# Fitting a minibinder to a Nocardiopsis lipoprotein

The surface this binder covers combines a short helical stretch, loops bearing nonpolar side chains, and scattered charges, mostly acidic. It belongs to a predicted Nocardiopsis lipoprotein with a conserved Yx(FWY)xxD motif. Every structure and binding effect described here is inferred by computation, and none is measured.

Target sequence: MRIRVTLAAAGALLALTACSAGGSGGAGAEPSAPAGAEPVGITLVESEVGTALADTQGRILYGFTKDKDAESVCEADCIATWPALTAAAGADGVELGEGLDAALLDTTERTDGVVQVVYNDWPLYYYVGDALAEESNGQGLDEEWFLVAPDGSLIRDLP

Starting binder, 81 residues: MDEDEEIIIIIIIIIFNHLLHTILLMAKNKDGEEILREYFETMRKIIKRLKENGNDRLYEILRATHKRQIEIFEQLRRRRR

Predicted structure:
Amino acid sequence: MRIRVTLAAAGALLALTACSAGGSGGAGAEPSAPAGAEPVGITLVESEVGTALADTQGRILYGFTKDKDAESVCEADCIATWPALTAAAGADGVELGEGLDAALLDTTERTDGVVQVVYNDWPLYYYVGDALAEESNGQGLDEEWFLVAPDGSLIRDLP
Amino acid sequence: MDEDEEIIIIIIIIIFNHLLHTILLMAKNKDGEEILREYFETMRKIIKRLKENGNDRLYEILRATHKRQIEIFEQLRRRRR
Repeated sequence: MRIRVTLAAAGALLALTACSAGGSGGAGAEPSAPAGAEPVGITLVESEVGTALADTQGRILYGFTKDKDAESVCEADCIATWPALTAAAGADGVELGEGLDAALLDTTERTDGVVQVVYNDWPLYYYVGDALAEESNGQGLDEEWFLVAPDGSLIRDLP
Repeated sequence: MDEDEEIIIIIIIIIFNHLLHTILLMAKNKDGEEILREYFETMRKIIKRLKENGNDRLYEILRATHKRQIEIFEQLRRRRR
């Protein structure tokens, strides 16, 4: 009995997730979706520690206290658990919901050329431990990661 | 094969891949960063699907496993500076 199935099954998983589409198509449907058409949106949600920034799916966004001058220092294995909120079209591709300040919106270029959204000089991140909308499991981790308030300050309260 | 058995098999494969890639990440492998990011995101999506399908028992098991794996990885990251 040999355990050789893991690599093949992982490959099959990736193929299956690419096909979720519900719609009537025209003849000669495009084999892959065009790049970069999705809008990037930031909204407000209520969390256990107050009103905070989230994406349009309700995923909470974080700031990192070690970031300086609106530049991200979360690279390498850091970004694996704190993925950047990206905006390929730059700030013009970001839509701010009600209650957010457009004057605080900016972007920064990561070392790999990826454009990350910035709000009040805080580069914005997800936390992979937030599986469901409005979860804030990253709040206060290492005393370095915090939800962002509508005015762009970091929310230092703990749940 | 029913939906629950398929999900269990997927979870076992993902957990096994995580253990293997955790060792590789200790060697500062840039490809390991992307693989780990994909692993954590895949786990998050599976956890969400289990919640939506009402598979509460498997949801609780996978969610606890996912949280522990993230904690272990974060501890290793802190040691590396």

The binder's helices 2 and 3 lie across target Ala76 to Thr81 and the Tyr127 to Leu132 loop, with target Arg59, Glu135 and Asp142 nearby. All mutations are in the binder. Each variant is compared with the parent sequence, meaning the best design so far.

## Helices 2 and 3 against the target's loops

Is the E41Q+R44L+I47V variant predicted to lose affinity for the target?

Result: Yes, a large loss is predicted, and the parent sequence stays. In helix 2, Glu41 forms a salt bridge with target Arg59, Arg44 rests against target Arg59, Asp130 and Ala131, and Ile47 touches Ala131. The variant has no reliable docked position. Losing the charge pair and shortening neighboring side chains could both contribute.

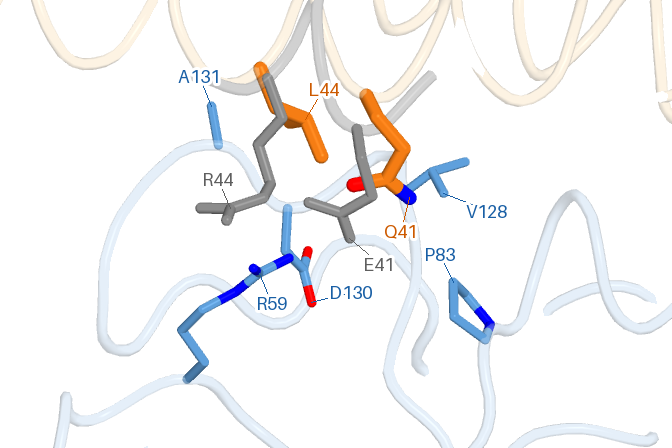
R44L and E41Q near target Arg59, Asp130 and Ala131, with old side chains gray, new ones orange and target residues blue. In every panel, a dashed line is a polar contact in that particular model; some don't hold up in repeat predictions, and the text doesn't count them.

Should E41Y+R63E+I70E be avoided?

Result: Yes, predicted binding drops sharply. Tyr41 cannot keep the salt bridge to target Arg59. In helix 3, Glu63 puts an acid where arginine pairs with target Glu135, and Glu70 puts a charge where isoleucine meets target Tyr127 and Val128. Any of these could explain why the model finds no convincing placement.

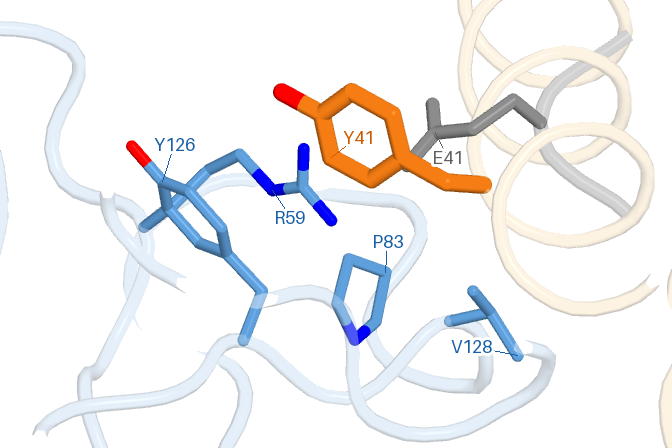
E41Y, overlaid on the earlier pose, near target Arg59, Pro83 and Val128.

After D4E+R37G, how well does this binder bind?

Result: Probably better than before, and this becomes the parent sequence. Position 4 in helix 1 has no lasting target contact with either acid. In helix 2, Arg37 leans on target Ala80, which Gly37 only grazes. Removing the long side chain may let the helix settle differently, since the binder shifts, but neither mutation is tested alone.

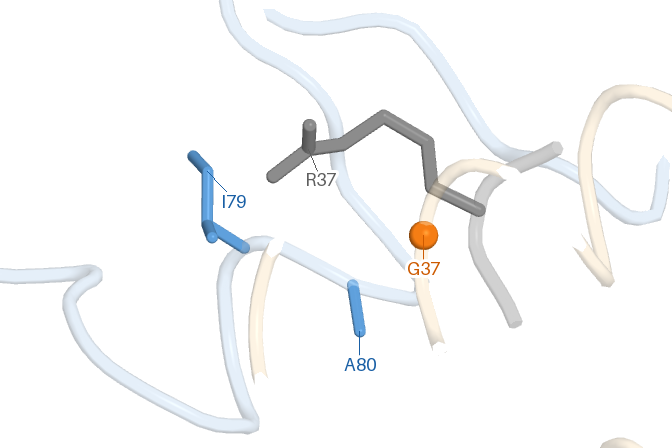
R37G beside target Ile79 and Ala80.

## Around target Asp77

Tell me whether R49K+R77Y leaves predicted binding better or worse than that of the parent sequence.

Result: Worse. Position 49 in helix 2 stays off the target. Binder Arg77 in helix 3 lies against target Asp77 and Cys78, whereas tyrosine just brushes the aspartate. The binder moves, separating its Leu36 from target Ala80 and loosening its Glu74 against Thr81. A rigid ring may fit less well than flexible arginine.

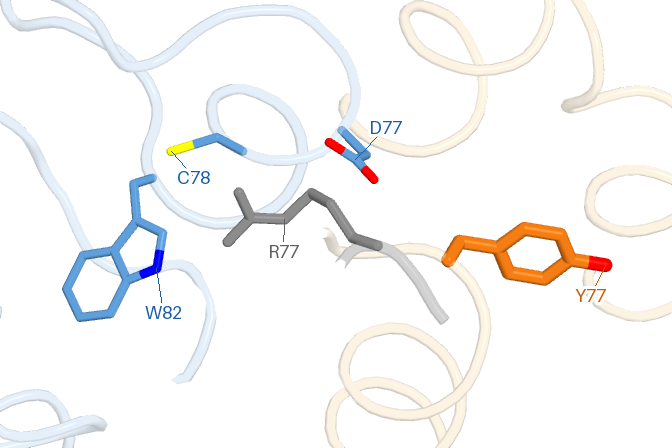
R77Y near target Asp77, Cys78 and Trp82.

Predict the direction in which K45Y+R77D shifts affinity for the target.

Result: Downward; affinity likely drops. Tyr45 in helix 2 gains a contact with target Ala29, but the binder's new Asp77 sits beside the target's own Asp77, as does binder Glu33 after a shift. Binder Glu74 also loses its hydrogen bond to target Thr81. Repulsion among the acids is a plausible cause.

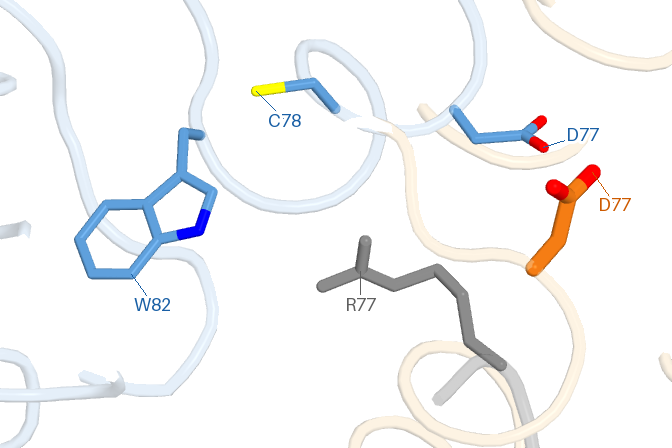
R77D near target Asp77, Cys78 and Trp82.

Determine whether K30N+F40Y+R77E retains, exceeds or falls short of the parent sequence's predicted binding.

Result: It falls short. In helix 2, Asn30 gives up a faint contact with target Asp112, and Tyr40 keeps phenylalanine's contact with target Val128 but not Thr81. Glu77 again brings an acid to target Asp77, while binder Phe73 leaves target Ala80 and Thr81. Every replacement of binder Arg77 loses the Cys78 contact, suggesting that its reach matters alongside its charge. None is carried forward.

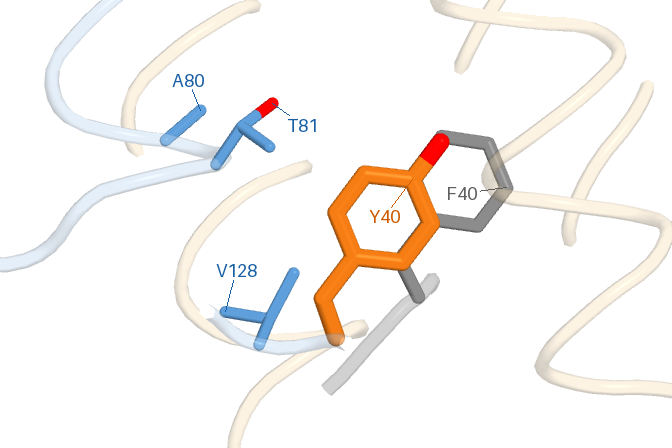
F40Y near target Ala80, Thr81 and Val128.

## Helix 2 and the margins of the interface

Is the Y39F variant predicted to lose affinity for the target?

Result: No, it is predicted to gain affinity and becomes the parent sequence. Neither ring at this helix 2 position holds a target contact, so contacts do not explain the gain. Dropping the hydroxyl may alter packing within the binder, whose position on the target shifts.

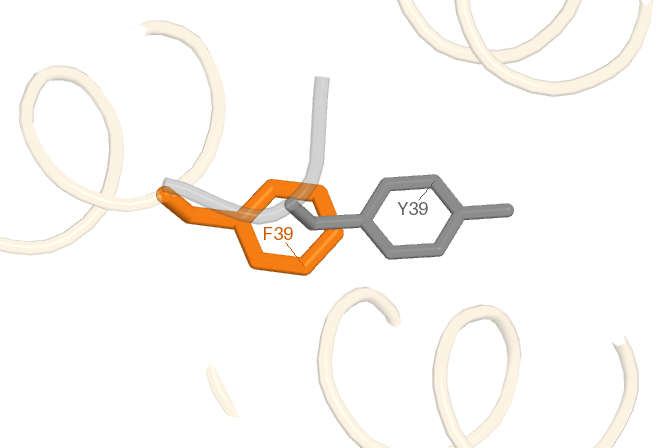
Y39F, with no target residue close enough to draw.

Should E33F+L36A+K67M be avoided?

Result: No, it boosts predicted binding and becomes the parent sequence. In helix 2, Phe33 keeps glutamate's contacts with target Ala76 and Asp77 without the negative charge, while Ala36 gives up leucine's contact with Ala80. In helix 3, Met67 reaches target Gly129, where lysine makes no stable contact.

As the binder shifts, its Glu41 meets target Pro83, Arg80 settles against target Asp77, and Arg81 pairs with target Glu144. Less repulsion and new nonpolar contact may both help, but the credit cannot be divided.

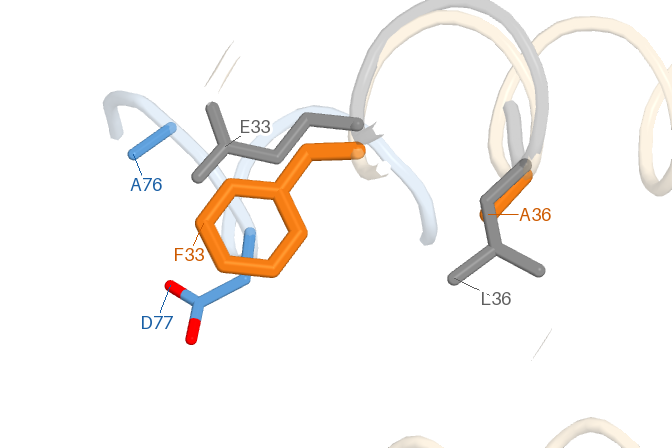
E33F and L36A near target Ala76 and Asp77, with the old binder overlaid on the new pose.

After N29S+R57E, how well does this binder bind?

Result: Probably about as well as before, so the parent sequence stays. Loop position 29 and helix 3 position 57 have no persistent target contacts, which may be why even a charge reversal is tolerated. Binder Arg80 loses its packing against target Asp77 without evident cost.

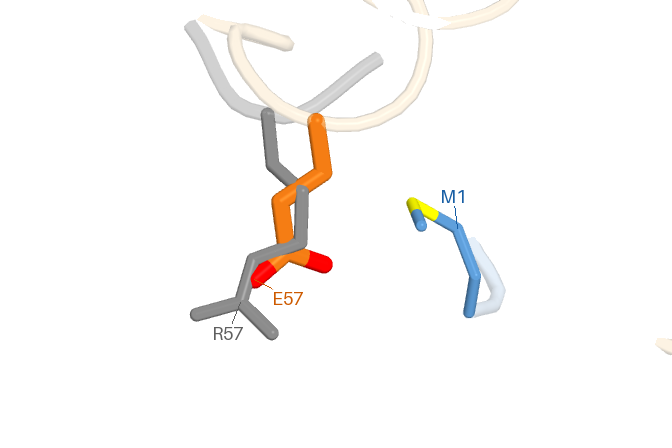
R57E with target Met1.

Tell me whether I7E+E34Q leaves predicted binding better or worse than that of the parent sequence.

Result: Neither; binding looks about equal, and the variant is not kept. Position 7 in helix 1 gains a charge and position 34 in helix 2 loses one. The binder shifts, but neither site engages the target before or after.

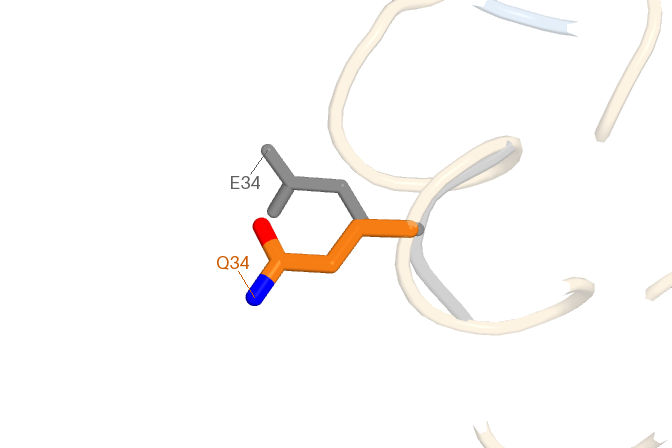
E34Q, with no target residue within drawing range.

## Target Arg59 and the acidic edge

Predict the direction in which E41R+K51H shifts affinity for the target.

Result: Downward; affinity likely drops steeply. Binder Glu41 pairs with target Arg59 and touches Pro83 and Val128, while Lys51, further along helix 2, rests on target Leu132. The variant yields no dependable complex. Arg41 replaces attraction to Arg59 with potential repulsion, making it the likelier cause.

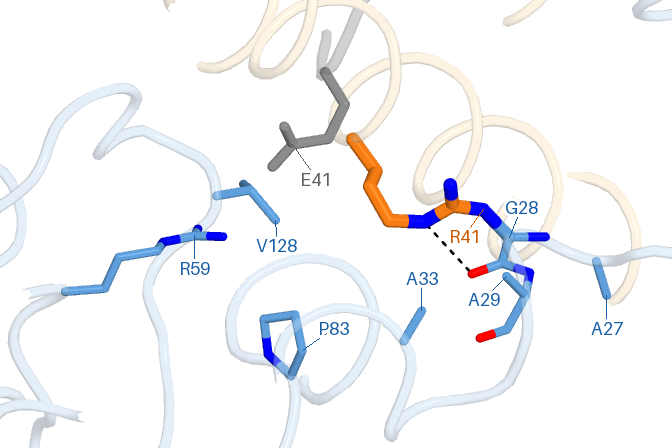
E41R near target Arg59, Pro83 and Val128.

Determine whether E38T+E41R+R81Q retains, exceeds or falls short of the parent sequence's predicted binding.

Result: It falls far short. Position 38 in helix 2 remains off the target, and Arg41 holds none of glutamate's contacts. At the binder's tail, Gln81 escapes the like charge of target Lys66 but loses the salt bridge to Glu144, only skimming target Asp77. Again, the acidic partner for target Arg59 is missing.

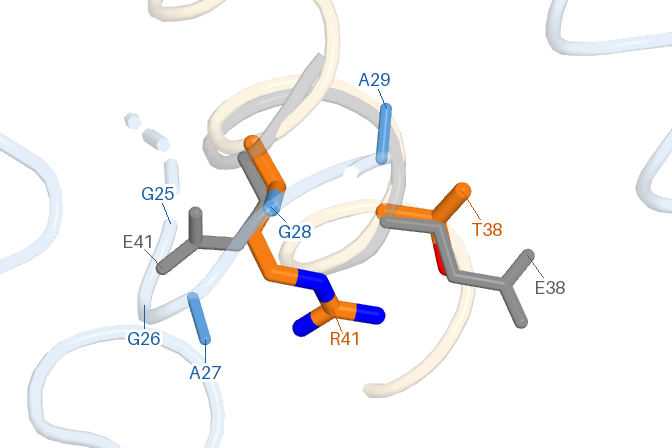
E41R and E38T near target Gly25 to Ala29, with the old binder overlaid on the new pose.

Is the K51H+R78K variant predicted to lose affinity for the target?

Result: No, predicted affinity is preserved, though the parent sequence stays. His51 still touches target Leu132, and Lys78 in helix 3 keeps arginine's salt bridge to target Asp142. Binder Arg81 switches from target Glu144 to Asp77, against which binder Phe73 and Arg80 no longer pack. Tolerance of His51 here points further toward Arg41 in the E41R+K51H loss.

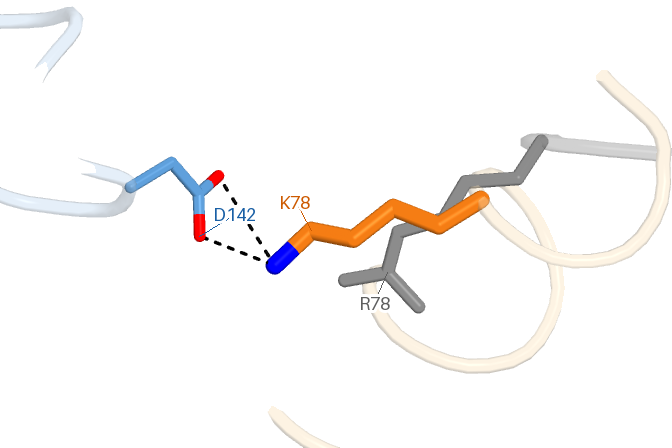
R78K beside target Asp142.

Should I15A+E41R+K45D be avoided?

Result: Not necessarily; it is predicted to be neutral and is not adopted. Ala15 in helix 1 lightly touches target Leu13, and Arg41 now lies against target Glu30 and Pro83. Asp45, one turn along helix 2, takes over the salt bridge to target Arg59. Binder Arg44 also pairs with target Glu30. This apparent rescue suggests that Arg59 needs an acidic partner, which can come from either position.

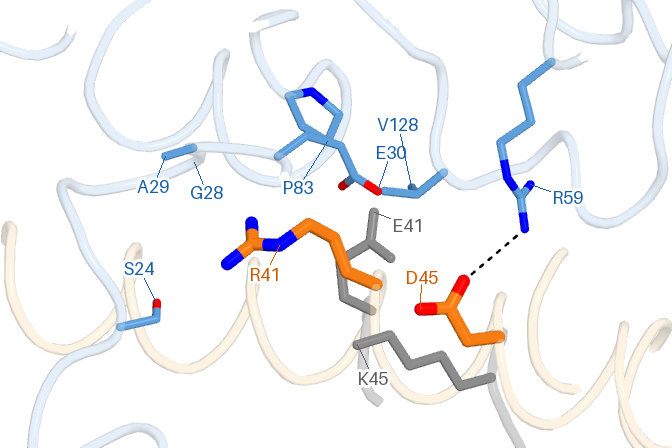
E41R and K45D near target Glu30, Arg59 and Pro83.

After I70L+R80Y, how well does this binder bind?

Result: Probably less well than before, so the parent sequence stays. In helix 3, Leu70 keeps contact with target Val128 but trades Tyr127 for Thr81. Tyr80 loses arginine's salt bridge to target Asp77, although binder Arg77 forms one instead. Binder Glu41 also leaves target Pro83 and Val128. Altered nonpolar shape and the loss of Arg80 could each be responsible.

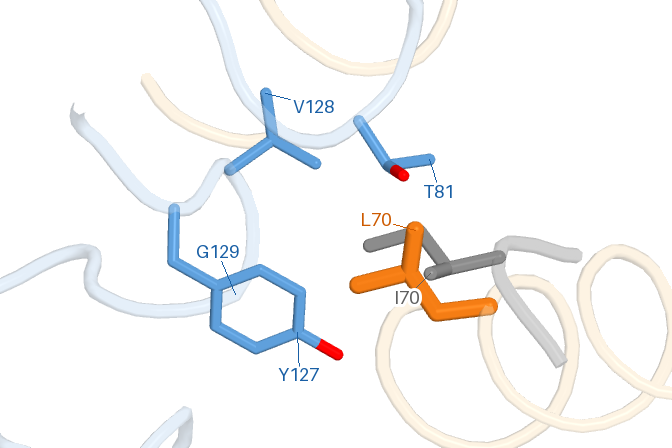
I70L near target Thr81, Tyr127 and Val128.

## Peripheral positions and the Val128 loop

Tell me whether E34Q alone leaves predicted binding better or worse than that of the parent sequence.

Result: Neither; binding looks about equal, and the mutation is not kept. Neither side chain engages the target from helix 2, so this charge seems dispensable. Binder Arg78 adds packing against target Asp142 without apparent benefit.

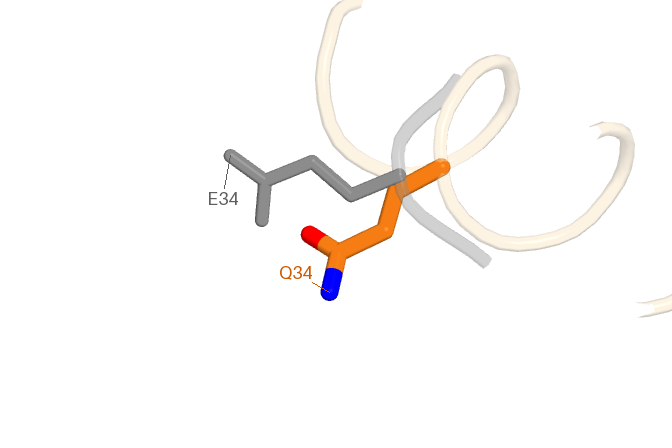
E34Q, with no target residue near enough to show.

Predict the direction in which I8V+I15A+E34Q shifts affinity for the target.

Result: Neither direction; affinity is likely unchanged, and the parent sequence stays. The smaller helix 1 side chains and Gln34 all lack lasting target contacts, as do the residues they replace. That probably explains the tolerance, even with a shift in position.

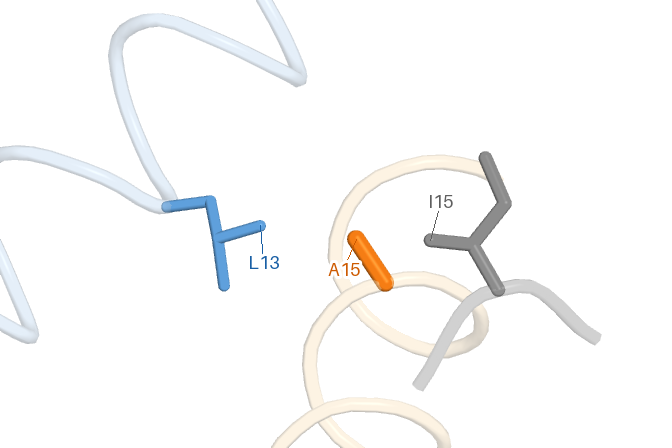
I15A near target Leu13.

Determine whether E4D+H66Y+M67W retains, exceeds or falls short of the parent sequence's predicted binding.

Result: It falls far short and is set aside. Binder Glu4 only brushes target Arg2. In helix 3, however, His66 hydrogen bonds to the backbone of target Val128, and Met67 lies on Gly129. No credible bound arrangement emerges, perhaps because larger rings crowd the loop and disrupt that bond.

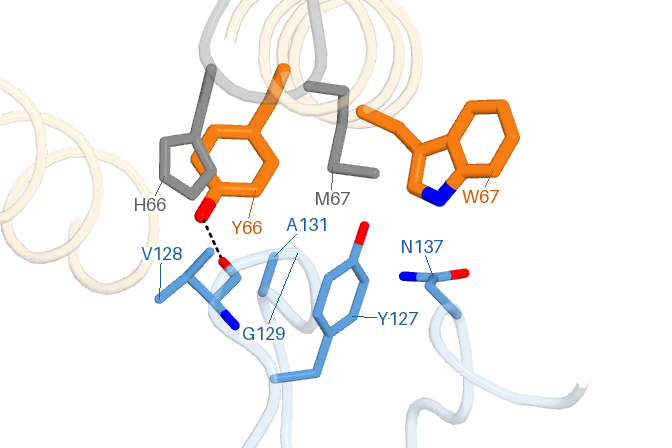
H66Y and M67W near target Tyr127, Val128 and Gly129.

Is the L50A+N55Q variant predicted to lose affinity for the target?

Result: No, predicted affinity is preserved, and the parent sequence stays. Position 50 in helix 2 and position 55 in the following loop have no regular target contact in either form. The binder shifts with no evident penalty.

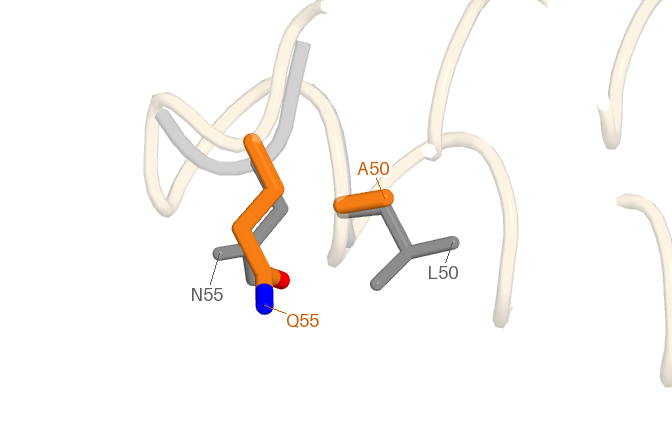
N55Q and L50A, with the old binder overlaid on the new pose and no target residue close enough to draw.

## The whole interface

The best design carries D4E+E33F+L36A+R37G+Y39F+K67M. It is predicted to bind far better than the starting binder, with a confidently modelled interface.

Final sequence: MDEEEEIIIIIIIIIFNHLLHTILLMAKNKDGFEIAGEFFETMRKIIKRLKENGNDRLYEILRATHMRQIEIFEQLRRRRR

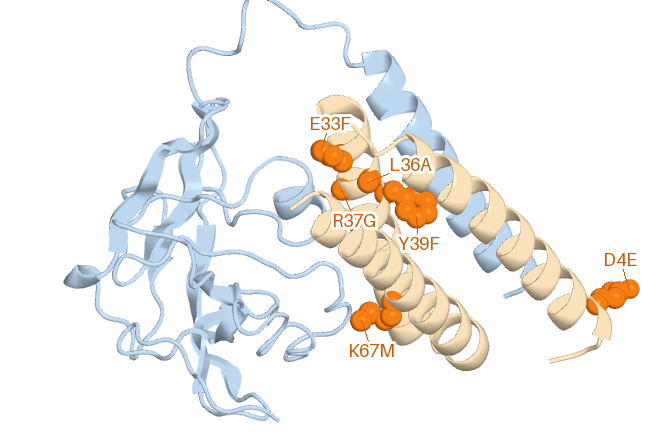
The final complex, with the target pale blue, the binder pale orange and side chains that differ from the start as orange spheres.

The predictions favor a nonpolar center: binder Phe40, Ile70 and Phe73 covering target Ala80, Thr81, Tyr127 and Val128, with Phe33 beside Ala76 and Asp77. His66 and Glu74 supply hydrogen bonds to target Val128 and Thr81, and Met67 fits against Gly129. Binder Arg44, Ile47 and Lys51 cover the loop through target Leu132. Small residues at binder positions 36 and 37 accompany gains, while Phe39 helps without a direct contact.

Around that center, the predictions favor complementary charges: an acid at binder position 41 or 45 for target Arg59, arginines at 77 and 80 by target Asp77, arginine or lysine at 78 for Asp142, and Arg81 near Glu144. They disfavor leaving Arg59 unpaired, putting an acid or tyrosine at binder position 77, replacing Ile70, and placing bulky rings at 66 and 67, although each warning rests on variants with several mutations.